Client: The target is a carrier domain-containing protein from Actinomycetes: MERAPVNRDEVLQEIHQIAKEFAASSGRTVNENSQNFLDAYGFTSLDALEFLLLLEERFGVTFEDEDLTEDTLTSEDRLAEYVVERLG

The starting binder is a nanobody, numbered sequentially along its chain: QVQLVETGGGLVQPGGSLKLSCAASGSTSGIKLWGWYRQAPGKQRELVATMLGGIALDSEDSVKGRFTISRDNAKNTVYLQMNSLKPEDTAVYYCNALSVRGGREDYWGQGTQVTVSS

The two are predicted to dock like this:
């Protein structure tokens, strides 16, 4: 069920919860030197893809290949900004 | 329908370097995940490195620090820079692309032979 456009904090909370659930399914190795939060959570490449596809379904957005960069995925905050822009 | 063509393999001495290329053609807009795999004679195909969009994620432990996956977004081309090559790296190297357009589809190239020998 789709939600009406929401504030950034609600989007961020949902992204964080989904990421936390995926991180619980992987090892608990935290990488403080990570260049993006997906690697910091220890996601495999398949886990990261599944995570992004779930976000697409949850929010009704599409992640374009050109938008999957270390700059965009630096933090959950940046990812939430991207999602909010597409909901706008 | 995606077609992948690997190039850049060859014979090289231990300690040498090679750069493999994988050019994708066809309906490439749905590709999200790129990978390099290798298969030595009589062994199972194994993962070498993966890239989600422009982000390298997986790398096989024995190649960490020696092999680097990269891509050129404008040319739908993925690369594998291979440094400090060892005889154990001898294998056929395959490019893989995972497309999510209309469902999940794996595509594979024909492979390029890398031989590391004195």
């Amino acid at each position: 069920m789709e939600r009406a456009p929401v504030n950034r904090d609600e989007v961020l909370q949902e992204i964080h919860q989904i990421a936390k659930e995926f991180a619980a399914s992987s090892g608990r190795t935290v990488n403080e030197n990570s260049q993006n939060f997906l690697d910091a959570y220890g996601f495999t490449s398949l886990d990261a893809l599944e995570f992004l596809l779930l976000l697409e379904e949850r929010f009704g957005v599409t992640f374009e290949d050109e938008d999957l960069t270390e700059d965009t995925l630096t933090s959950e905050d940046r990812l939430a900004e991207y999602v909010v822009e597409r909901l706008g | 329908q995606v077609q992948l063509v690997e190039t850049g393999g060859g014979l090289v001495q231990p300690g040498g370097s090679l750069k493999l290329s994988c050019a994708a053609s066809g309906s490439t807009s749905g590709i999200k995940l790129w990978g390099w795999y290798r298969q030595a004679p009589g062994k199972q195909r194994e993962l070498v490195a993966t890239m989600l969009g422009g982000i390298a994620l997986d790398s096989e432990d024995s190649v960490k620090g020696r092999f680097t996956i990269s891509r050129d977004n404008a040319k739908n081309t993925v690369y594998l820079q291979m440094n400090s090559l060892k005889p154990e790296d001898t294998a056929v190297y395959y490019c893989n692309a995972l497309s999510v357009r209309g469902g999940r589809e794996d595509y594979w190239g024909q492979g390029t032979q890398v031989t590391v020998s004195s």

Where do they meet?

Consultant: On a mostly helical face of the target, where Ala48, Leu49, Leu52, Leu53 and Leu73 offer greasy surface, with Ser45 and the acidic Glu50 and Asp65 nearby. The binder's CDR2 makes most of the contact, helped by CDR1, CDR3 and framework Arg71. All structures and outcomes here are model predictions, so experiments might show something different.

Client: Does Lys32Tyr + Gly53His + Leu98Gly make the association less stable?

Consultant: Yes, far less stable, by prediction. The binder's Lys32, in CDR1, and Leu98, in CDR3, both rest on target Leu49, and Lys32 hydrogen-bonds to the target's Phe63 backbone. Gly53, in CDR2, only grazes the target. The variant has no reliable placement, and no single swap can be blamed.

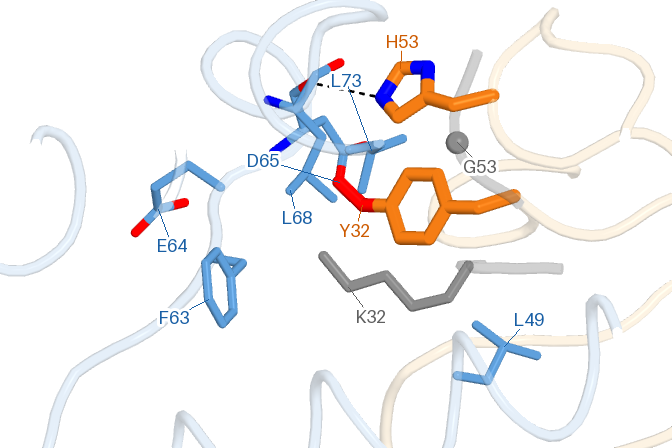
Lys32Tyr and Gly53His near target Leu49, Phe63 and Asp65, with old side chains gray, new ones orange and target residues blue. Only one of the repeated predictions is pictured each time, with dashes for its possible hydrogen bonds; only those that persist from model to model count as bonds in the text.

Client: Does Gly54His, in CDR2, raise, lower or preserve binding?

Consultant: It raises predicted binding. Glycine offers just a backbone hydrogen bond to target Leu68. Histidine keeps that, lies against target Asp65 and hydrogen-bonds to it, so its polar ring probably suits the acid. It joins the working design.

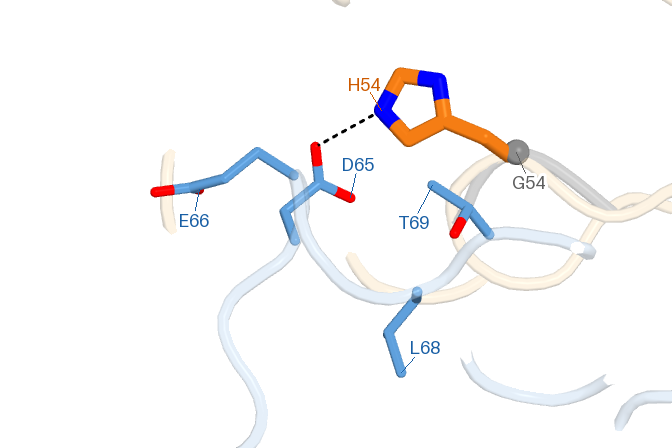
Gly54His beside target Asp65 and Leu68.

Client: Does the binder's Leu52Gln reduce affinity?

Consultant: Yes, predicted affinity falls sharply. This CDR2 leucine sits on target Ala48 and Leu49. Glutamine still meets Leu49 and hydrogen-bonds to its backbone, but leaves Ala48, and the binder's His54 loses target Asp65. An amide is probably a poor fit for this greasy spot.

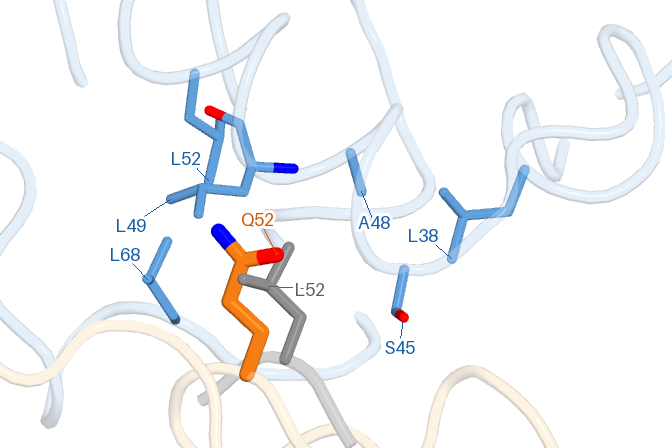
Binder Leu52Gln near target Ala48 and Leu49.

Client: Does Leu98Met destabilize the complex?

Consultant: No, computed stability is about the same. Leucine presses on target Leu49, while the flexible methionine only brushes Leu46 and Leu49. A snug fit here seems dispensable. The working design keeps leucine.

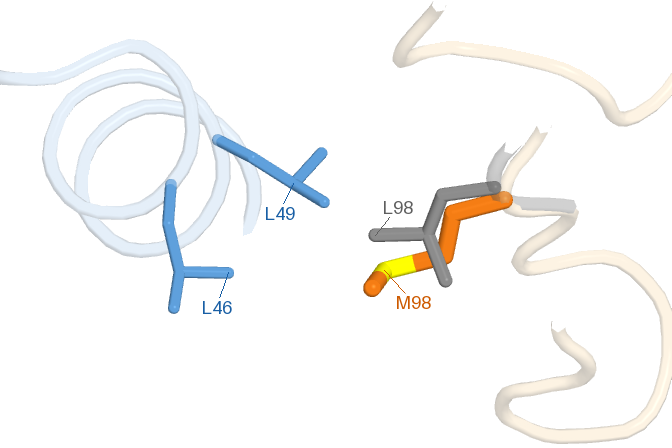
Leu98Met beside target Leu46 and Leu49.

Client: What does Leu98Val do to binding?

Consultant: It is predicted to preserve it. The shorter valine still reaches target Leu49, and the binder's Val100 picks up target Leu53. One greasy side chain apparently stands in for another, so leucine stays.

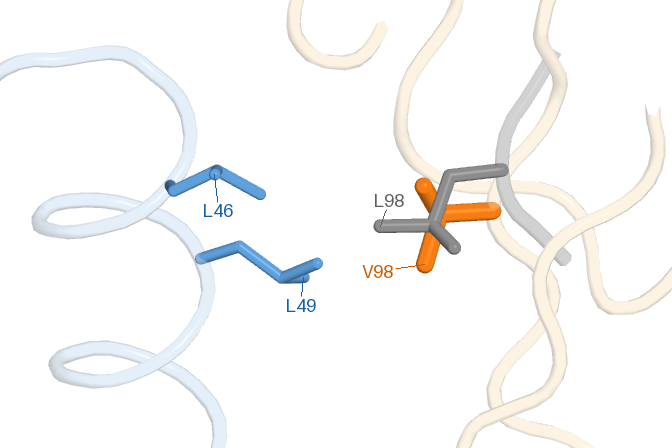
Leu98Val beside target Leu46 and Leu49.

Client: Does Ile31Pro + Gly53Phe + Ile55Glu cost affinity?

Consultant: Yes, a great deal in the prediction. Pro31, in CDR1, and Phe53 go from light touches to leaning on target Leu52 and its surroundings. Ile55, in CDR2, spans target Leu68, Thr69, Glu70 and Leu73, whereas glutamate meets only Leu73 and Thr74. The binder shifts, its Lys32 loses both partners, and its His54 loses the bond to target Asp65. The new contacts seemingly cannot repay that, though the swaps' shares are unknown.

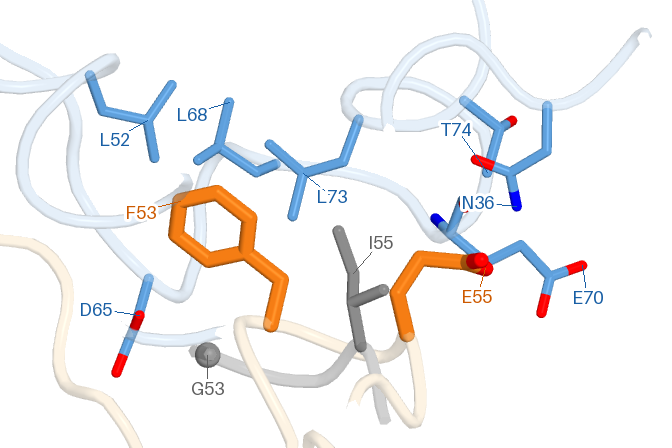
Ile55Glu and Gly53Phe near target Leu52, Asp65, Leu68 and Leu73.

Client: Is the association less stable with Arg104Ser?

Consultant: No, modelled stability hardly moves. This CDR3 arginine forms a salt bridge with target Glu50, and serine makes no lasting contact. The bridge may be worth little because water competes for both charges. The working design is unchanged.

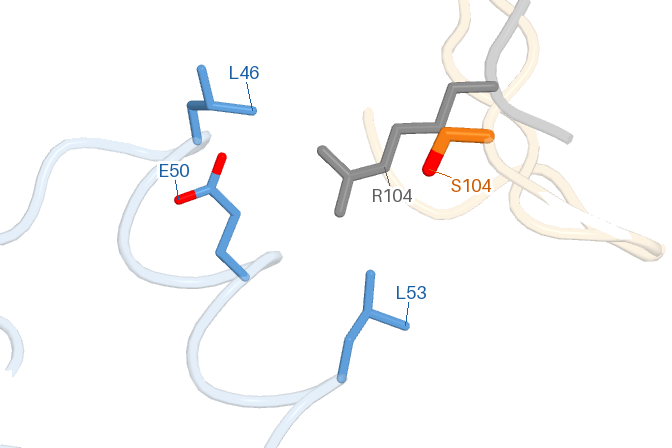
Arg104Ser near target Glu50 and Leu53.

Client: Which way does Ile31Gly + Ile55Pro + Leu98Asn move binding?

Consultant: It lowers predicted binding greatly, and no dependable arrangement emerges. The binder gives up three hydrophobic side chains: Ile31, which skims target Asp65, Ile55, which covers Leu68 and Leu73, and Leu98, on Leu49. Glycine and proline could also reshape the loops, but the causes cannot be separated.

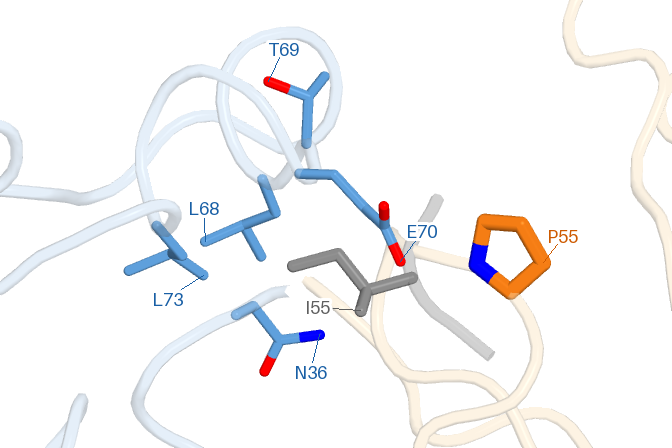
Ile55Pro, laid onto the working design's pose, near target Leu68, Thr69, Glu70 and Leu73.

Client: Does His54Leu reduce affinity?

Consultant: Yes, the prediction is weaker. Leucine retains the backbone bond to target Leu68 but trades Asp65 for contact with Glu66. It cannot hydrogen-bond through its side chain, which likely matters beside these acids.

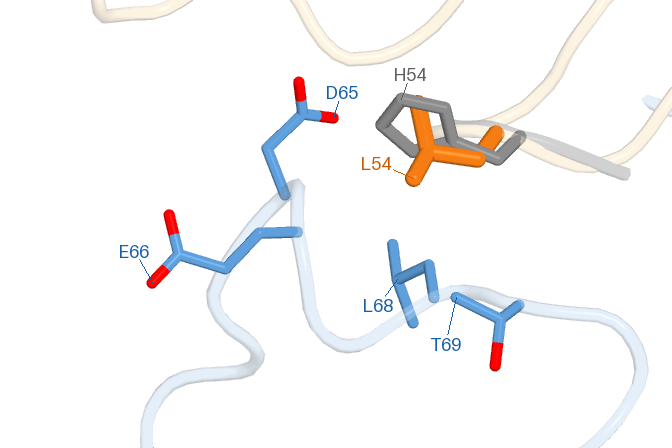
His54Leu beside target Asp65, Glu66 and Leu68.

Client: Does Asp58Gln, in CDR2, make the complex less stable?

Consultant: No, expected stability is similar. Like aspartate, glutamine touches target Thr44 and hydrogen-bonds to the Ser45 backbone, and it bonds to the serine's side chain too. The negative charge appears unnecessary, but aspartate stays.

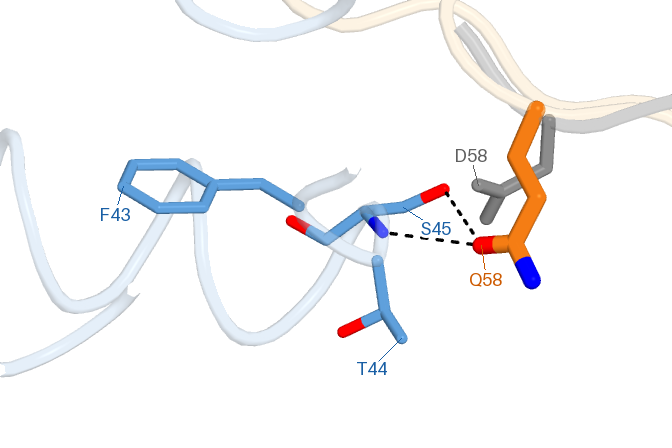
Asp58Gln beside target Thr44 and Ser45.

Client: Does Leu57Met raise, lower or preserve binding?

Consultant: It raises it in the prediction, and the swap is carried forward. Both side chains lie against target Ser45 from CDR2, so the contacts don't explain the gain. The unbranched methionine may simply settle more comfortably.

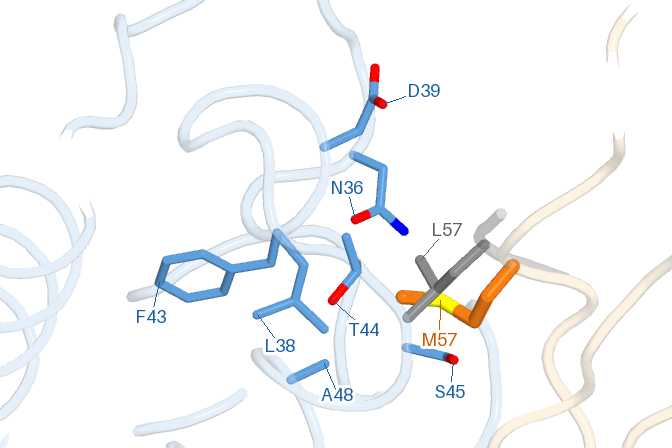
Leu57Met near target Leu38, Ser45 and Ala48.

Client: Is affinity reduced by His54Asn?

Consultant: Yes, computed affinity drops. Asparagine keeps the backbone bond to target Leu68, but bonds to the backbone of Asp65 instead of its side chain, and lacks histidine's packing on Asp65 and Glu66. Polarity alone seems insufficient; the ring's reach and shape probably count.

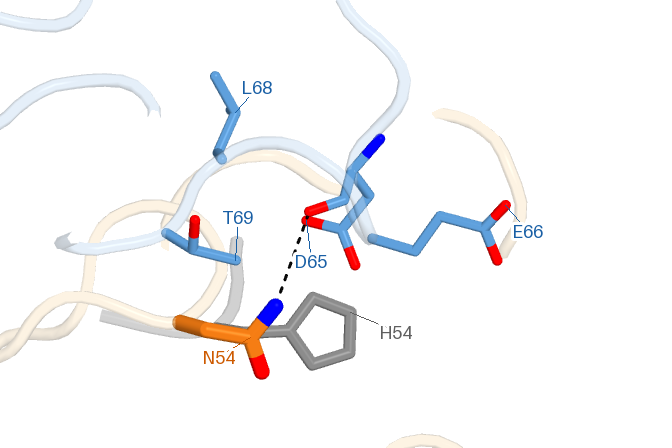
His54Asn beside target Asp65, Glu66 and Leu68.

Client: Does Leu98Ile loosen the association?

Consultant: No, predicted stability is much the same. Isoleucine covers target Leu49 as leucine does. With methionine and valine also tolerated, exact shape appears unimportant here, and leucine remains.

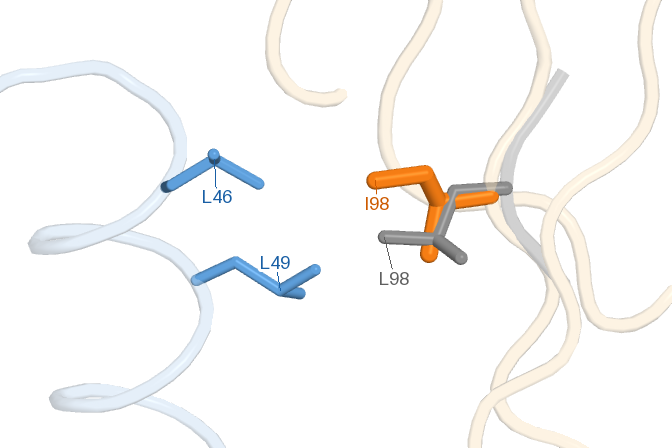
Leu98Ile beside target Leu46 and Leu49.

Client: How does Arg104Leu affect binding?

Consultant: Modelled binding is preserved. The salt bridge to target Glu50 goes, and leucine only skims Leu49 and Leu53. As with serine, the bridge seems expendable. This step leaves the working design as it is.

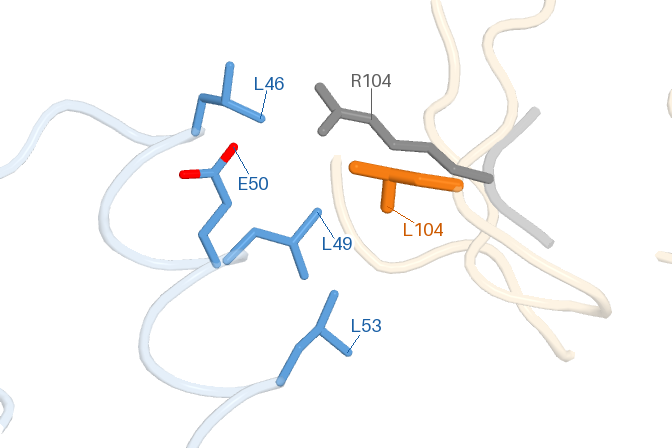
Arg104Leu near target Leu49, Glu50 and Leu53.

Client: Does Thr50Ile, in CDR2, reduce affinity?

Consultant: Yes, it is predicted to. Threonine hydrogen-bonds to target Ser45, while isoleucine can only press against it. The binder's Leu33 and Asp58 also lose packing on that serine, and its Leu52 comes off target Leu49. A small hydroxyl-bearing side chain probably both pairs with the serine and leaves room for its neighbors.

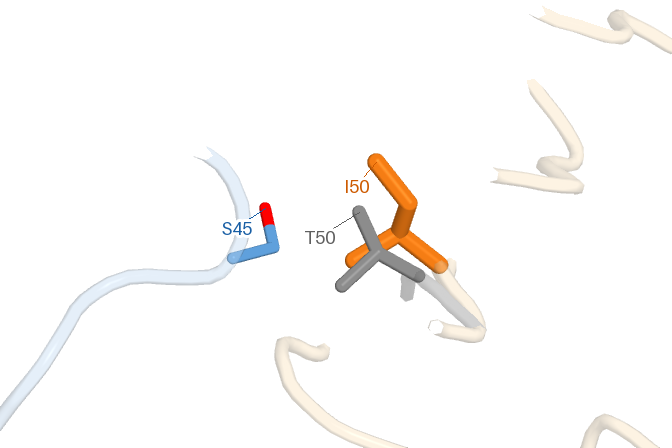
Thr50Ile beside target Ser45.

Client: Does Gly102Tyr make the association less stable?

Consultant: No, computed stability is about level. Neither residue holds a contact with the target from this part of CDR3, so the ring presumably has nothing to work with. Glycine stays.

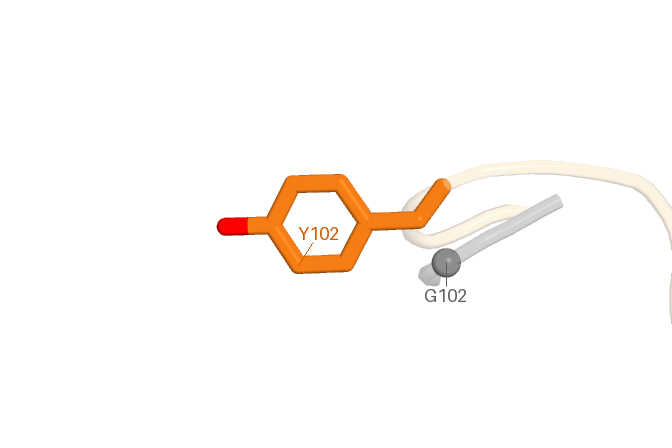
Gly102Tyr, with no target residue close enough to draw.

Client: Does Asp58Tyr raise, lower or preserve binding?

Consultant: It lowers predicted binding. Aspartate touches target Thr44 and hydrogen-bonds twice to Ser45, whereas tyrosine has no stable partner. The binder's His54 also loses its hold on target Asp65, so the cost may arise at either place.

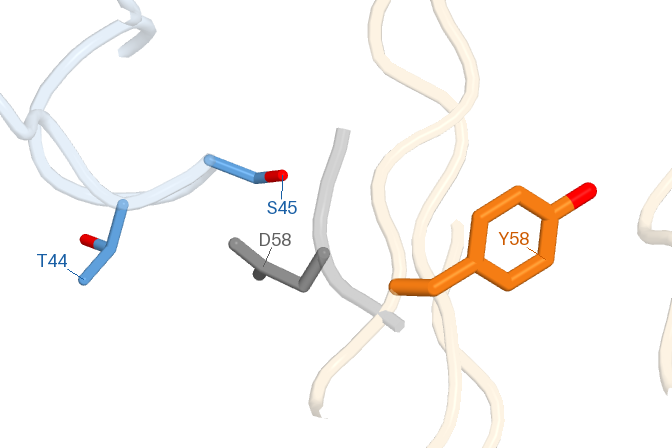
Asp58Tyr near target Thr44 and Ser45.

Client: Does Ile55Phe + Asp58Trp + Arg104Leu reduce affinity?

Consultant: No, predicted affinity rises, and all three enter the working design. Phenylalanine keeps isoleucine's contacts with target Thr69, Glu70 and Leu73, exchanging Leu68 for Thr74. Tryptophan gives up the hydrogen bonds and only grazes target Ser45, and leucine replaces the Glu50 bridge with light touches. Meanwhile the binder's Leu52 reaches target Leu73, its Met57 reaches Leu38, and its Thr50 packs against Ser45. Broader hydrophobic packing may explain the gain. Arg104Leu alone is neutral, but the other two are never tested singly, so neither can take the credit.

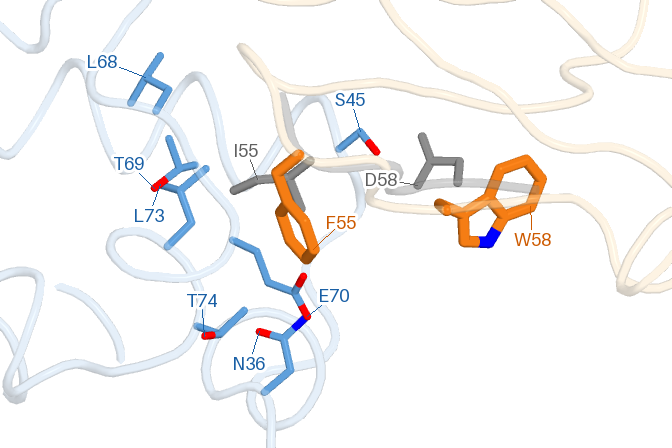
Ile55Phe and Asp58Trp near target Ser45, Thr69, Glu70, Leu73 and Thr74.

Client: Which design comes out best overall?

Consultant: That one, with Gly54His + Ile55Phe + Leu57Met + Asp58Trp + Arg104Leu. It is predicted to bind far better than the start, with a confidently modelled interface.

Its sequence is: QVQLVETGGGLVQPGGSLKLSCAASGSTSGIKLWGWYRQAPGKQRELVATMLGHFAMWSEDSVKGRFTISRDNAKNTVYLQMNSLKPEDTAVYYCNALSVRGGLEDYWGQGTQVTVSS

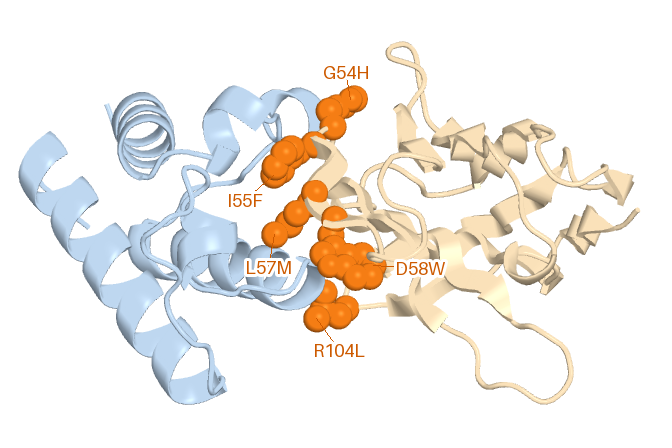
The whole final complex, with the target pale blue, the binder pale orange and side chains that differ from the start as orange spheres.

Client: So what does this target want from a binder?

Consultant: The predictions favor a CDR2 that combines greasy packing with a few well-placed hydrogen bonds. On the binder, that means a small hydroxyl at 50 for target Ser45, leucine at 52 over Ala48 and Leu49, and histidine at 54 for Asp65. They favor methionine over leucine at 57, and a sizeable hydrophobic residue at 55 against target Leu73, though the evidence for 55 comes only from combined swaps. The best design also retains Lys32 on target Leu49 and Phe63, and Arg71 paired with target Asp65, neither tested alone.

There is more latitude at binder position 98, which accepts several hydrophobic side chains, and at 102 and 104. Position 58 takes aspartate or glutamine, and tryptophan at least in combination. The predictions argue against isoleucine at 50, glutamine at 52, leucine or asparagine at 54, and tyrosine at 58, and against sets of swaps that remove several hydrophobic contacts or shift the binder off its Lys32 and His54 contacts.